Mutating a minibinder against a YchJ-like protein

The target was a YchJ-like middle NTF2-like domain-containing protein from Polyangiaceae, possibly a single domain of it: MAPARDCPCCSGLQYARCCAPYHRGEREAPTAEALMRSRFSAYARKESAYVFRTLHPEHEDKKRPEAKVLREIRDATSTLKFMRLDVLDRDGPDEAGVWHVLFHARVFEKGKNRSFIELSEFAHDGVGIRYRSGKQMPAAYVTDPAGLTIAAFRAMDP

The starting design was a 68-residue minibinder: QKLTPTEKVLKELRKFLKKEVHKFPREFGQIALQYAAEDKFKKLAKKYGVKNDHILLYRFVQKFLKSQ

Co-folded model of the target and the binder:
Amino acid sequence: MAPARDCPCCSGLQYARCCAPYHRGEREAPTAEALMRSRFSAYARKESAYVFRTLHPEHEDKKRPEAKVLREIRDATSTLKFMRLDVLDRDGPDEAGVWHVLFHARVFEKGKNRSFIELSEFAHDGVGIRYRSGKQMPAAYVTDPAGLTIAAFRAMDP
Amino acid sequence: QKLTPTEKVLKELRKFLKKEVHKFPREFGQIALQYAAEDKFKKLAKKYGVKNDHILLYRFVQKFLKSQ
């Protein structure tokens, strides 16, 4: 059982020494993985403003009214328990300046398993690394999530 | 022409998804809608005597999202 003050991002660090400075706006996440972890912990801790603030300008939610998006985030996550994050693979930056992170999120809703695999894209917006898009699949559709690579995920016919 | 049991399920599921799709931010829209569809499909499949088929359901939701 993890200690109560461990960061929800599953880095093994305490929240105060892991994602808290990012959530408080004291520092920018230095890598795509750090950003992805900080966004997962923000969801777990209901830091919805951070979730919105770290979206890339090209993300569809950035093209919508902020207040509406924040309400949707709060409502959509109000019944979710973010239990575990496992980073499976990563690459980048490519020639276009894009990073990818493949992760397994273990998430439950009122006892129901809502876990998923996501391949996320990140790019710099001039201020910091930002979340640009993600392709998601129910975790149950993947036979062995722990061994999954970006190449293998892309080879699936979504 | 008569609709098959599966076609009846998918017709009702589409109506459900049209209502649900606007409840979520775009970031979670794909996976949230997929799980909402699975819950609803389970009920409709029982109603019409249709076997559970998550591959069919996954492809149906993906096609629905592309049409939105």
């Amino acid at each position: 059982m993890a200690p109560a003050r461990d960061c929800p991002c599953c880095s093994g660090l305490q929240y105060a020494r892991c994602c808290a400075p990012y959530h408080r706006g004291e520092r920018e996440a230095p890598t795509a993985e750090a950003l992805m972890r900080s966004r997962f912990s923000a969801y777990a801790r209901k830091e919805s403003a951070y979730v919105f603030r770290t979206l890339h300008p090209e993300h569809e939610d950035k093209k919508r009214p902020e207040a509406k998006v924040l309400r949707e985030i709060r409502d959509a996550t109000s019944t979710l328990k973010f239990m575990r994050l496992d980073v499976l693979d990563r690459d980048g930056p490519d020639e276009a300046g894009v990073w990818h992170v493949l992760f397994h999120a273990r998430v439950f809703e009122k006892g129901k398993n809502r876990s998923f695999i996501e391949l996320s894209e990140f790019a710099h917006d001039g201020v910091g690394i930002r979340y640009r898009s993600g392709k998601q699949m129910p975790a149950a559709y993947v036979t062995d999530p722990a061994g999954l690579t970006i190449a293998a995920f892309r080879a699936m016919d979504p | 022409q008569k609709l098959t049991p599966t076609e009846k399920v998918l017709k009702e599921l589409r109506k459900f998804l049209k209502k649900e799709v606007h409840k979520f931010p775009r970031e979670f829209g794909q996976i949230a809608l997929q799980y909402a569809a699975e819950d609803k499909f389970k009920k409709l499949a029982k109603k019409y005597g249709v076997k559970n088929d998550h591959i069919l359901l996954y492809r149906f939701v993906q096609k629905f999202l592309k049409s939105q």

In the starting model, the binder's loop at positions 25 to 28 lay against a partly charged surface that included target R39, Y43, D61 and I73. Binder helix 2 crossed target R114, F116 and the strand segment from Q136 to P138, while helix 3 met target M137, Y141 and P158. All structures and binding effects described here were computed, and experiments would be needed to confirm them. Each round mutated the best design so far, called the template.

1. E27->N reduced predicted binding, so the starting design remained the template. In the binder loop, E27 had formed a salt bridge with target R39 and a hydrogen bond with target Y43, besides lying against Y43 and Y131. Asparagine only grazed the site. Being shorter and uncharged, it probably could neither reach the same partners nor complement the arginine, and a new salt bridge from binder R26 to target E60 did not make up the difference.

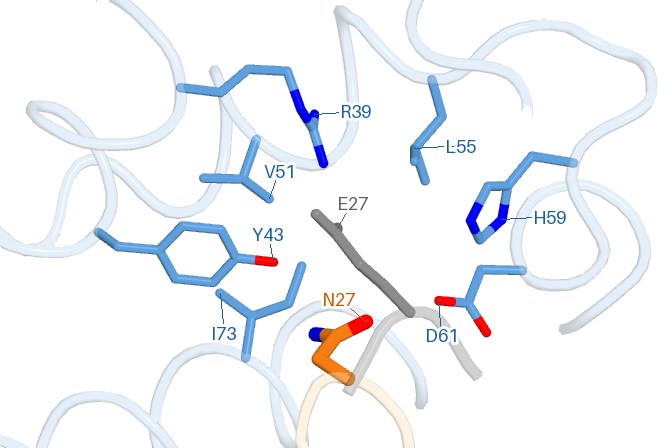
E27->N near target R39, Y43 and D61, with the old side chain in gray, the new one in orange and target residues in blue. Throughout, dashed lines are the polar contacts of just the one model drawn; the description keeps to bonds found in a majority of the models.

2. P25->N/I31->Y gave a far poorer predicted binder and was discarded. Binder P25 had rested on target E72 and I73, while I31 in helix 2 had nestled among target F116, Q136, M137 and P138. The variant could not be placed reliably on the target. Losing proline may have loosened the loop, and tyrosine may have crowded the space that held isoleucine, but this round could not separate the two effects.

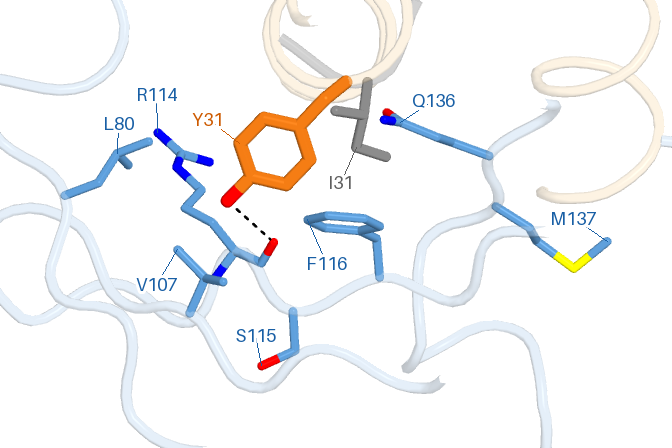
I31->Y among target R114, F116, Q136 and M137.

3. F28->L/E38->N improved predicted binding, and both mutations entered the template. In the loop, F28 had touched target Y43, F82 and F116, of which the smaller leucine kept only Y43. In helix 2, E38 had scarcely reached target Y141, whereas asparagine made a hydrogen bond to it. That bond may have outweighed the lost packing, or leucine may have fitted more easily; neither mutation was tested alone.

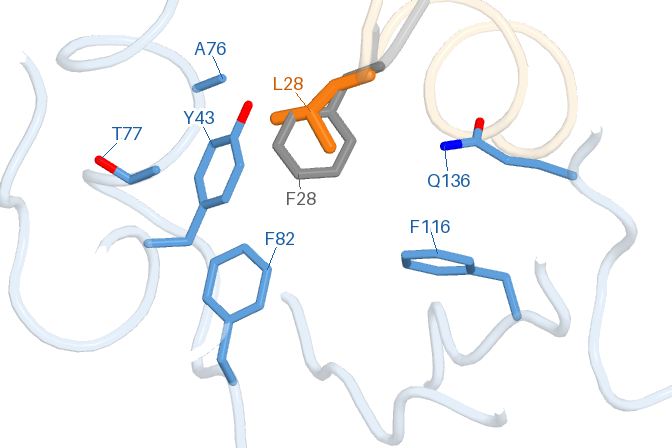
F28->L beside target Y43, F82 and F116.

4. F24->Y was predicted to be neutral and was not retained. This loop phenylalanine had lain against target A76, and tyrosine instead formed a hydrogen bond with target E109. The exchange was apparently about even, perhaps because polar groups must give up bonds to water before they can pair with each other.

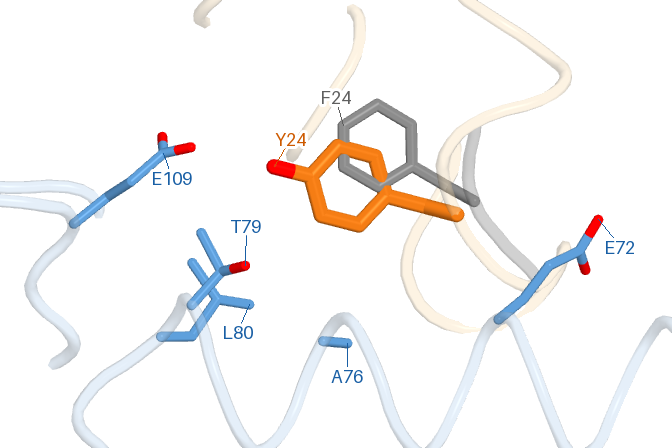
F24->Y near target A76 and E109.

5. N38->L/D39->E left predicted binding essentially unchanged, and the template stayed as it was. On helix 2, leucine replaced the hydrogen bond to target Y141 with nonpolar contact, while glutamate lost the salt bridge that D39 had made with target R114. The binder also shifted, bringing its I31 and A32 against target R114 and drawing its P25 away from target E72 and I73. The gains and losses seemed to cancel.

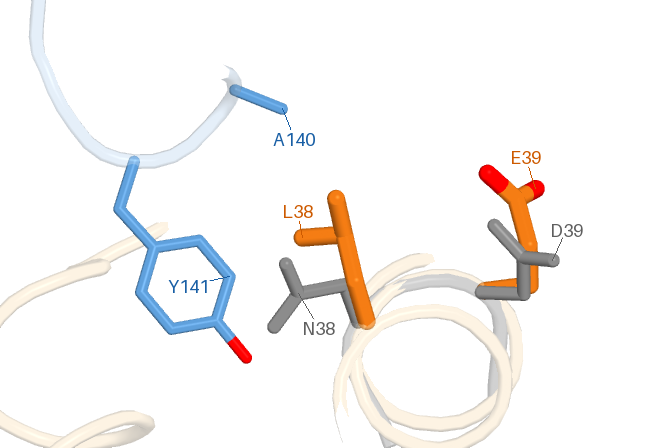
N38->L/D39->E near target A140 and Y141, with the template laid onto the variant's pose.

6. With Y58->W, the modelled interface deteriorated sharply, and tyrosine was kept. From helix 3, Y58 had fitted against target M137, Y141 and P158 and formed a hydrogen bond with the backbone of target Q136. No dependable binding arrangement emerged for the variant. Tryptophan is also aromatic, but its larger ring system and lack of a hydroxyl probably made it a poor substitute.

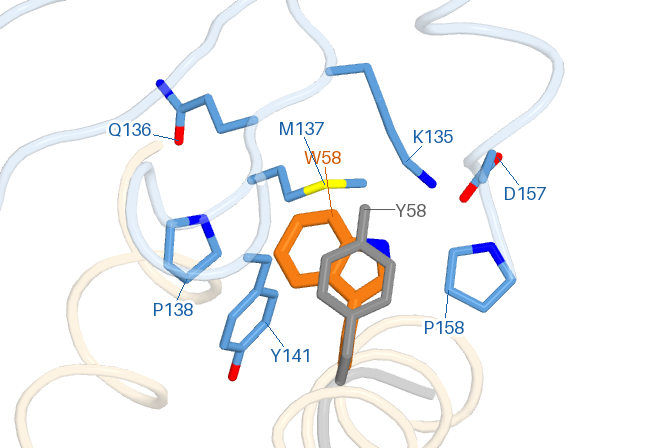
Y58->W laid onto the template's pose, among target Q136, M137, Y141 and P158.

7. R59->W was predicted to be strongly deleterious and was dropped. R59, on binder helix 3, had made no consistent contact with the target, yet its replacement left the binder's placement uncertain. The contacts did not explain this result.

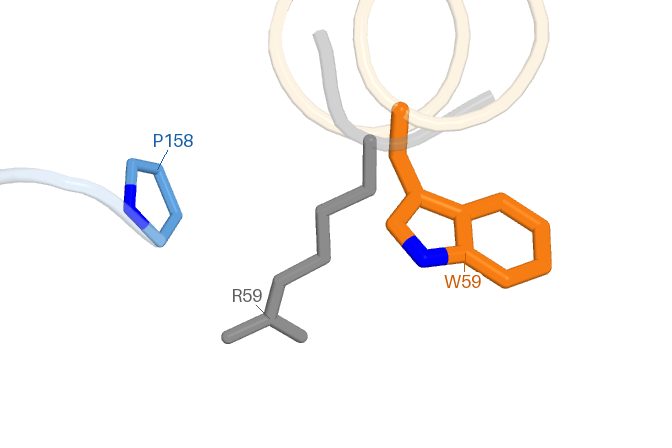
R59->W laid onto the template's pose, near target P158.

8. Y35->S greatly reduced predicted binding and was rejected. The helix 2 tyrosine had spread across target R114, S115 and P138, with a hydrogen bond to the S115 backbone. Serine touched and hydrogen-bonded to R114 alone. Binder Q30 also lost its bonds to the target backbone, and binder I31 parted from target P138, suggesting that the large ring helped to seat the whole helix.

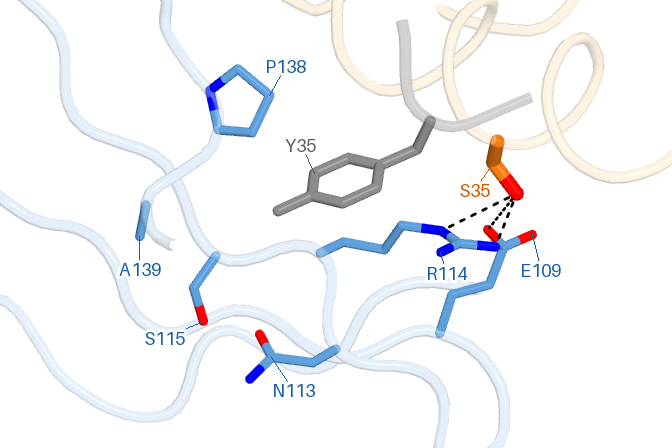
Y35->S beside target R114, S115 and P138.

9. P25->K produced a much poorer predicted binder, so proline stayed in the loop. It had contacted target E72 and I73, and although lysine could in principle pair with that glutamate, the variant had no well-defined position on the target. Proline restricts the backbone, so it may have held the loop in a useful shape, an interpretation also consistent with round 2.

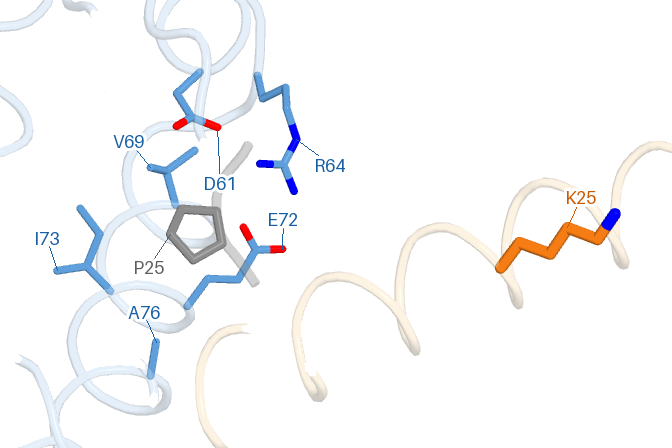
P25->K laid onto the template's pose, near target R64, E72 and I73.

10. Y35->L caused a large reduction in predicted binding and was set aside. The tyrosine's contacts with target R114, S115 and P138 gave way to a complex too uncertain to interpret. Since neither small, polar serine nor hydrophobic leucine had served, this helix 2 position appeared to need the reach, flat ring and hydroxyl that tyrosine combines.

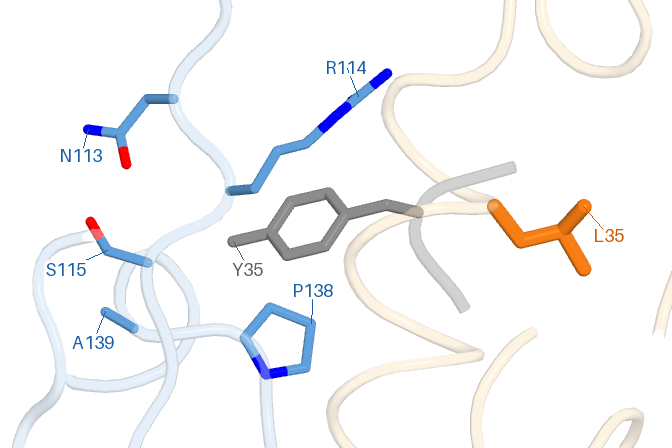
Y35->L laid onto the template's pose, beside target R114, S115 and P138.

11. After I31->H, the modelled interface deteriorated markedly, and isoleucine was retained in helix 2. Histidine still touched target F116 and Q136 and added a hydrogen bond to the backbone of target R114, but it lost contact with target M137 and P138. This largely nonpolar patch probably suited a branched aliphatic side chain better than a polar ring, as the tyrosine in round 2 had also suggested.

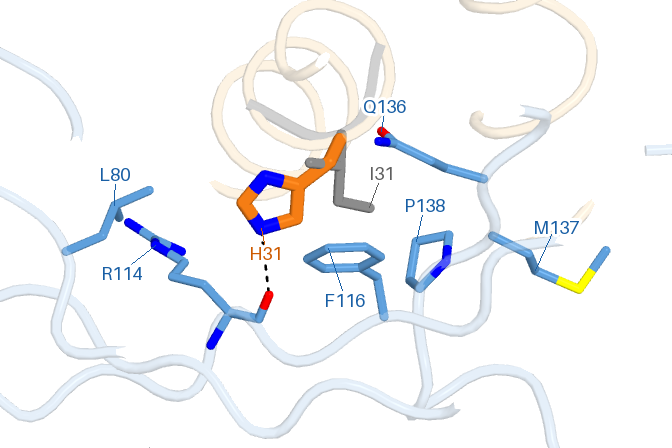
I31->H among target R114, F116, M137 and P138.

12. H54->W was predicted to be deleterious and was not carried forward. Both side chains lay against target Y141 from helix 3, so the extra bulk found no new partner. Meanwhile, hydrogen bonds were lost between binder Q30 and the target Q136 backbone, and between binder Q62 and target K135. The larger ring may have disturbed the fit beyond its own position.

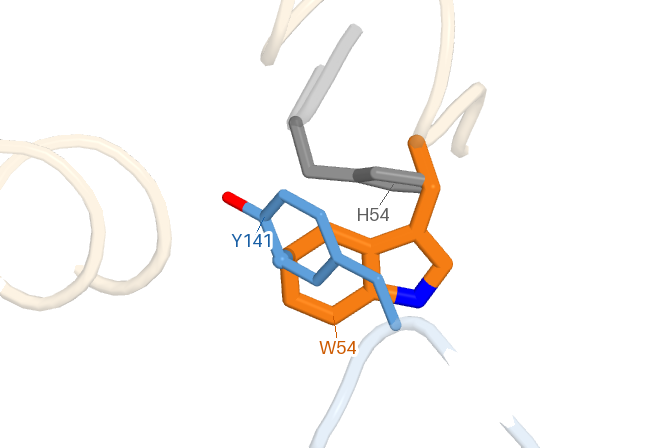
H54->W beside target Y141.

13. Q62->M yielded a better predicted binder, which became the template. The helix 3 glutamine had formed a hydrogen bond with target K135, whereas methionine merely brushed target Q136. Elsewhere, binder L28 gained contact with target A76 and binder Q34 bonded to the target Q136 backbone, while binder P25 and R26 lost some contacts. The benefit may have come from this redistribution, since the methionine's own contacts did not account for it.

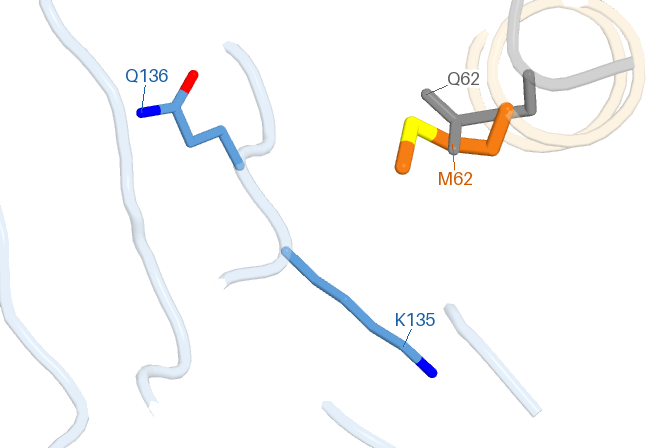
Q62->M near target K135 and Q136.

14. Y58->S severely reduced predicted binding, leaving the template in place. Here the helix 3 tyrosine had lain against target M137, Y141 and D157, with a hydrogen bond to D157. The serine variant could not be positioned with confidence. A hydroxyl on so short a side chain probably could not replace a ring that both filled the space and carried its polar group out to a partner.

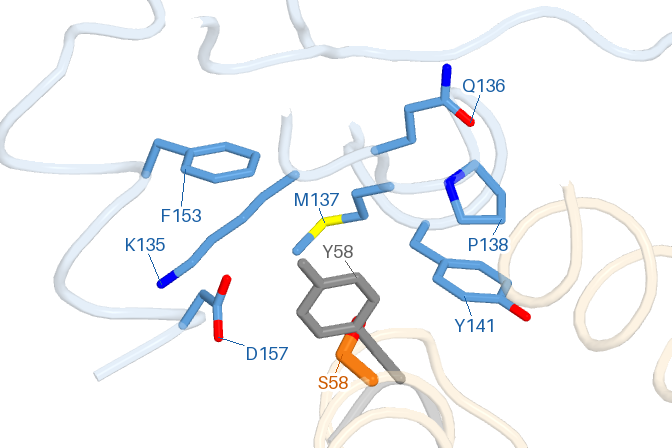
Y58->S laid onto the template's pose, among target M137, Y141 and D157.

15. I55->L was predicted to be beneficial and was added to the template. Both isomers touched target M156 from helix 3. Farther away, binder R26 gained a salt bridge with target D61, binder E27 reached target A76, and binder L28 exchanged target Y43 and A76 for F116; binder P25 lost contact with target E72. Leucine branches farther from the backbone and generally favors helices more than isoleucine does, which may have let the binder settle differently.

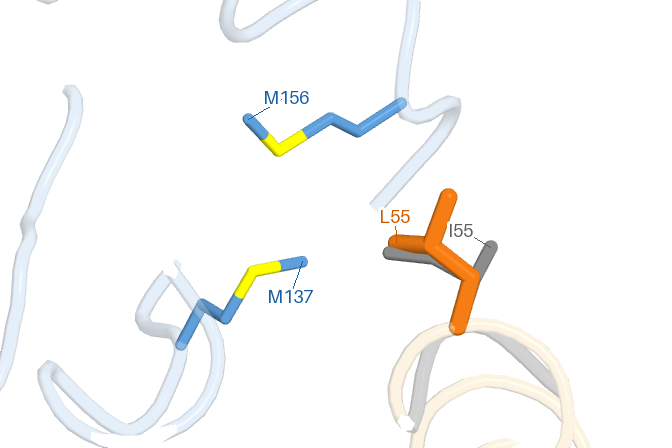
I55->L beside target M137 and M156.

16. Y58->W, repeated on the new template, again gave a far poorer predicted binder and was discarded. This time tryptophan could be seen touching the same target residues as tyrosine: M137, P138, Y141 and P158. However, the hydrogen bond to the target Q136 backbone disappeared, the binder shifted, and its R26 lost the salt bridge with target D61. Keeping the same neighbors was apparently not enough without tyrosine's shape and hydroxyl.

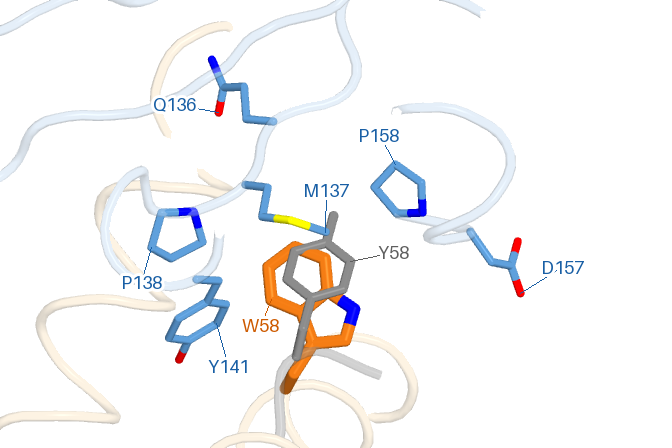
Y58->W among target Q136, M137, P138, Y141 and P158.

17. P25->K/Y58->W was predicted to be highly deleterious, and neither mutation was kept. In this template, loop residue P25 had no persistent target contact, while Y58 still joined helix 3 to the target surface around Q136 and Y141. No reliable complex was obtained. Each mutation had greatly reduced predicted binding alone, and there was no sign that either compensated for the other.

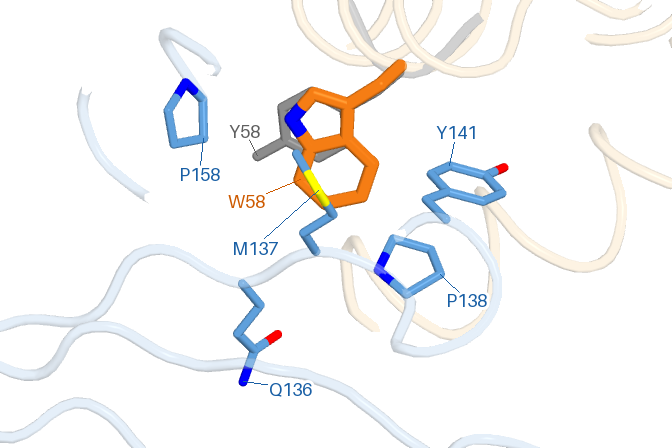
Y58->W laid onto the template's pose, near target Q136, M137 and Y141.

The best design carried F28->L/E38->N/I55->L/Q62->M and was a far better predicted binder than the starting design, with a confidently modelled interface. Its sequence was: QKLTPTEKVLKELRKFLKKEVHKFPRELGQIALQYAANDKFKKLAKKYGVKNDHLLLYRFVMKFLKSQ

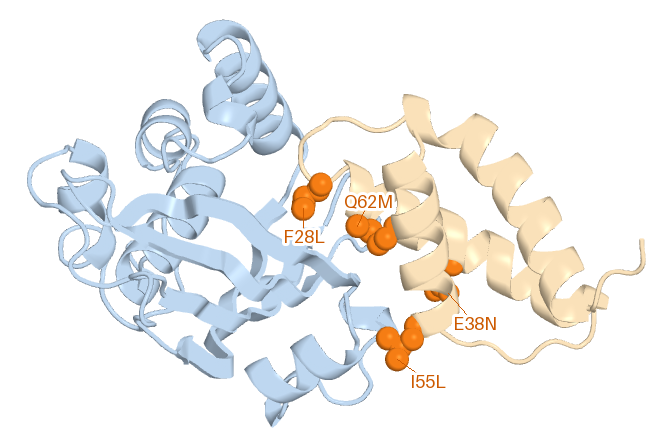
The whole final complex, with the target in pale blue, the binder in pale orange and side chains that differ from the start as orange spheres.

For this target, the predictions favored a binder built around I31, Y35 and Y58. Position 31 suited a branched hydrophobic side chain against target F116, M137 and P138. Positions 35 and 58 suited tyrosines, which combined ring packing with hydrogen bonds to the target backbone, including at S115 and Q136 respectively. In the binder loop, the models preferred proline at 25, possibly for its shape, and glutamate at 27, within bonding reach of target Y43. They also favored leucine at 55 against target M156, methionine at 62, and binder L28 and N38 taken together.

The changes to avoid, by the same predictions, were replacing either key tyrosine, putting a polar ring at 31, exchanging P25 for lysine or E27 for asparagine, and introducing tryptophan at 54, 58 or 59. Predicted gains came from modest changes around the central residues, and a new hydrogen bond alone did not guarantee one.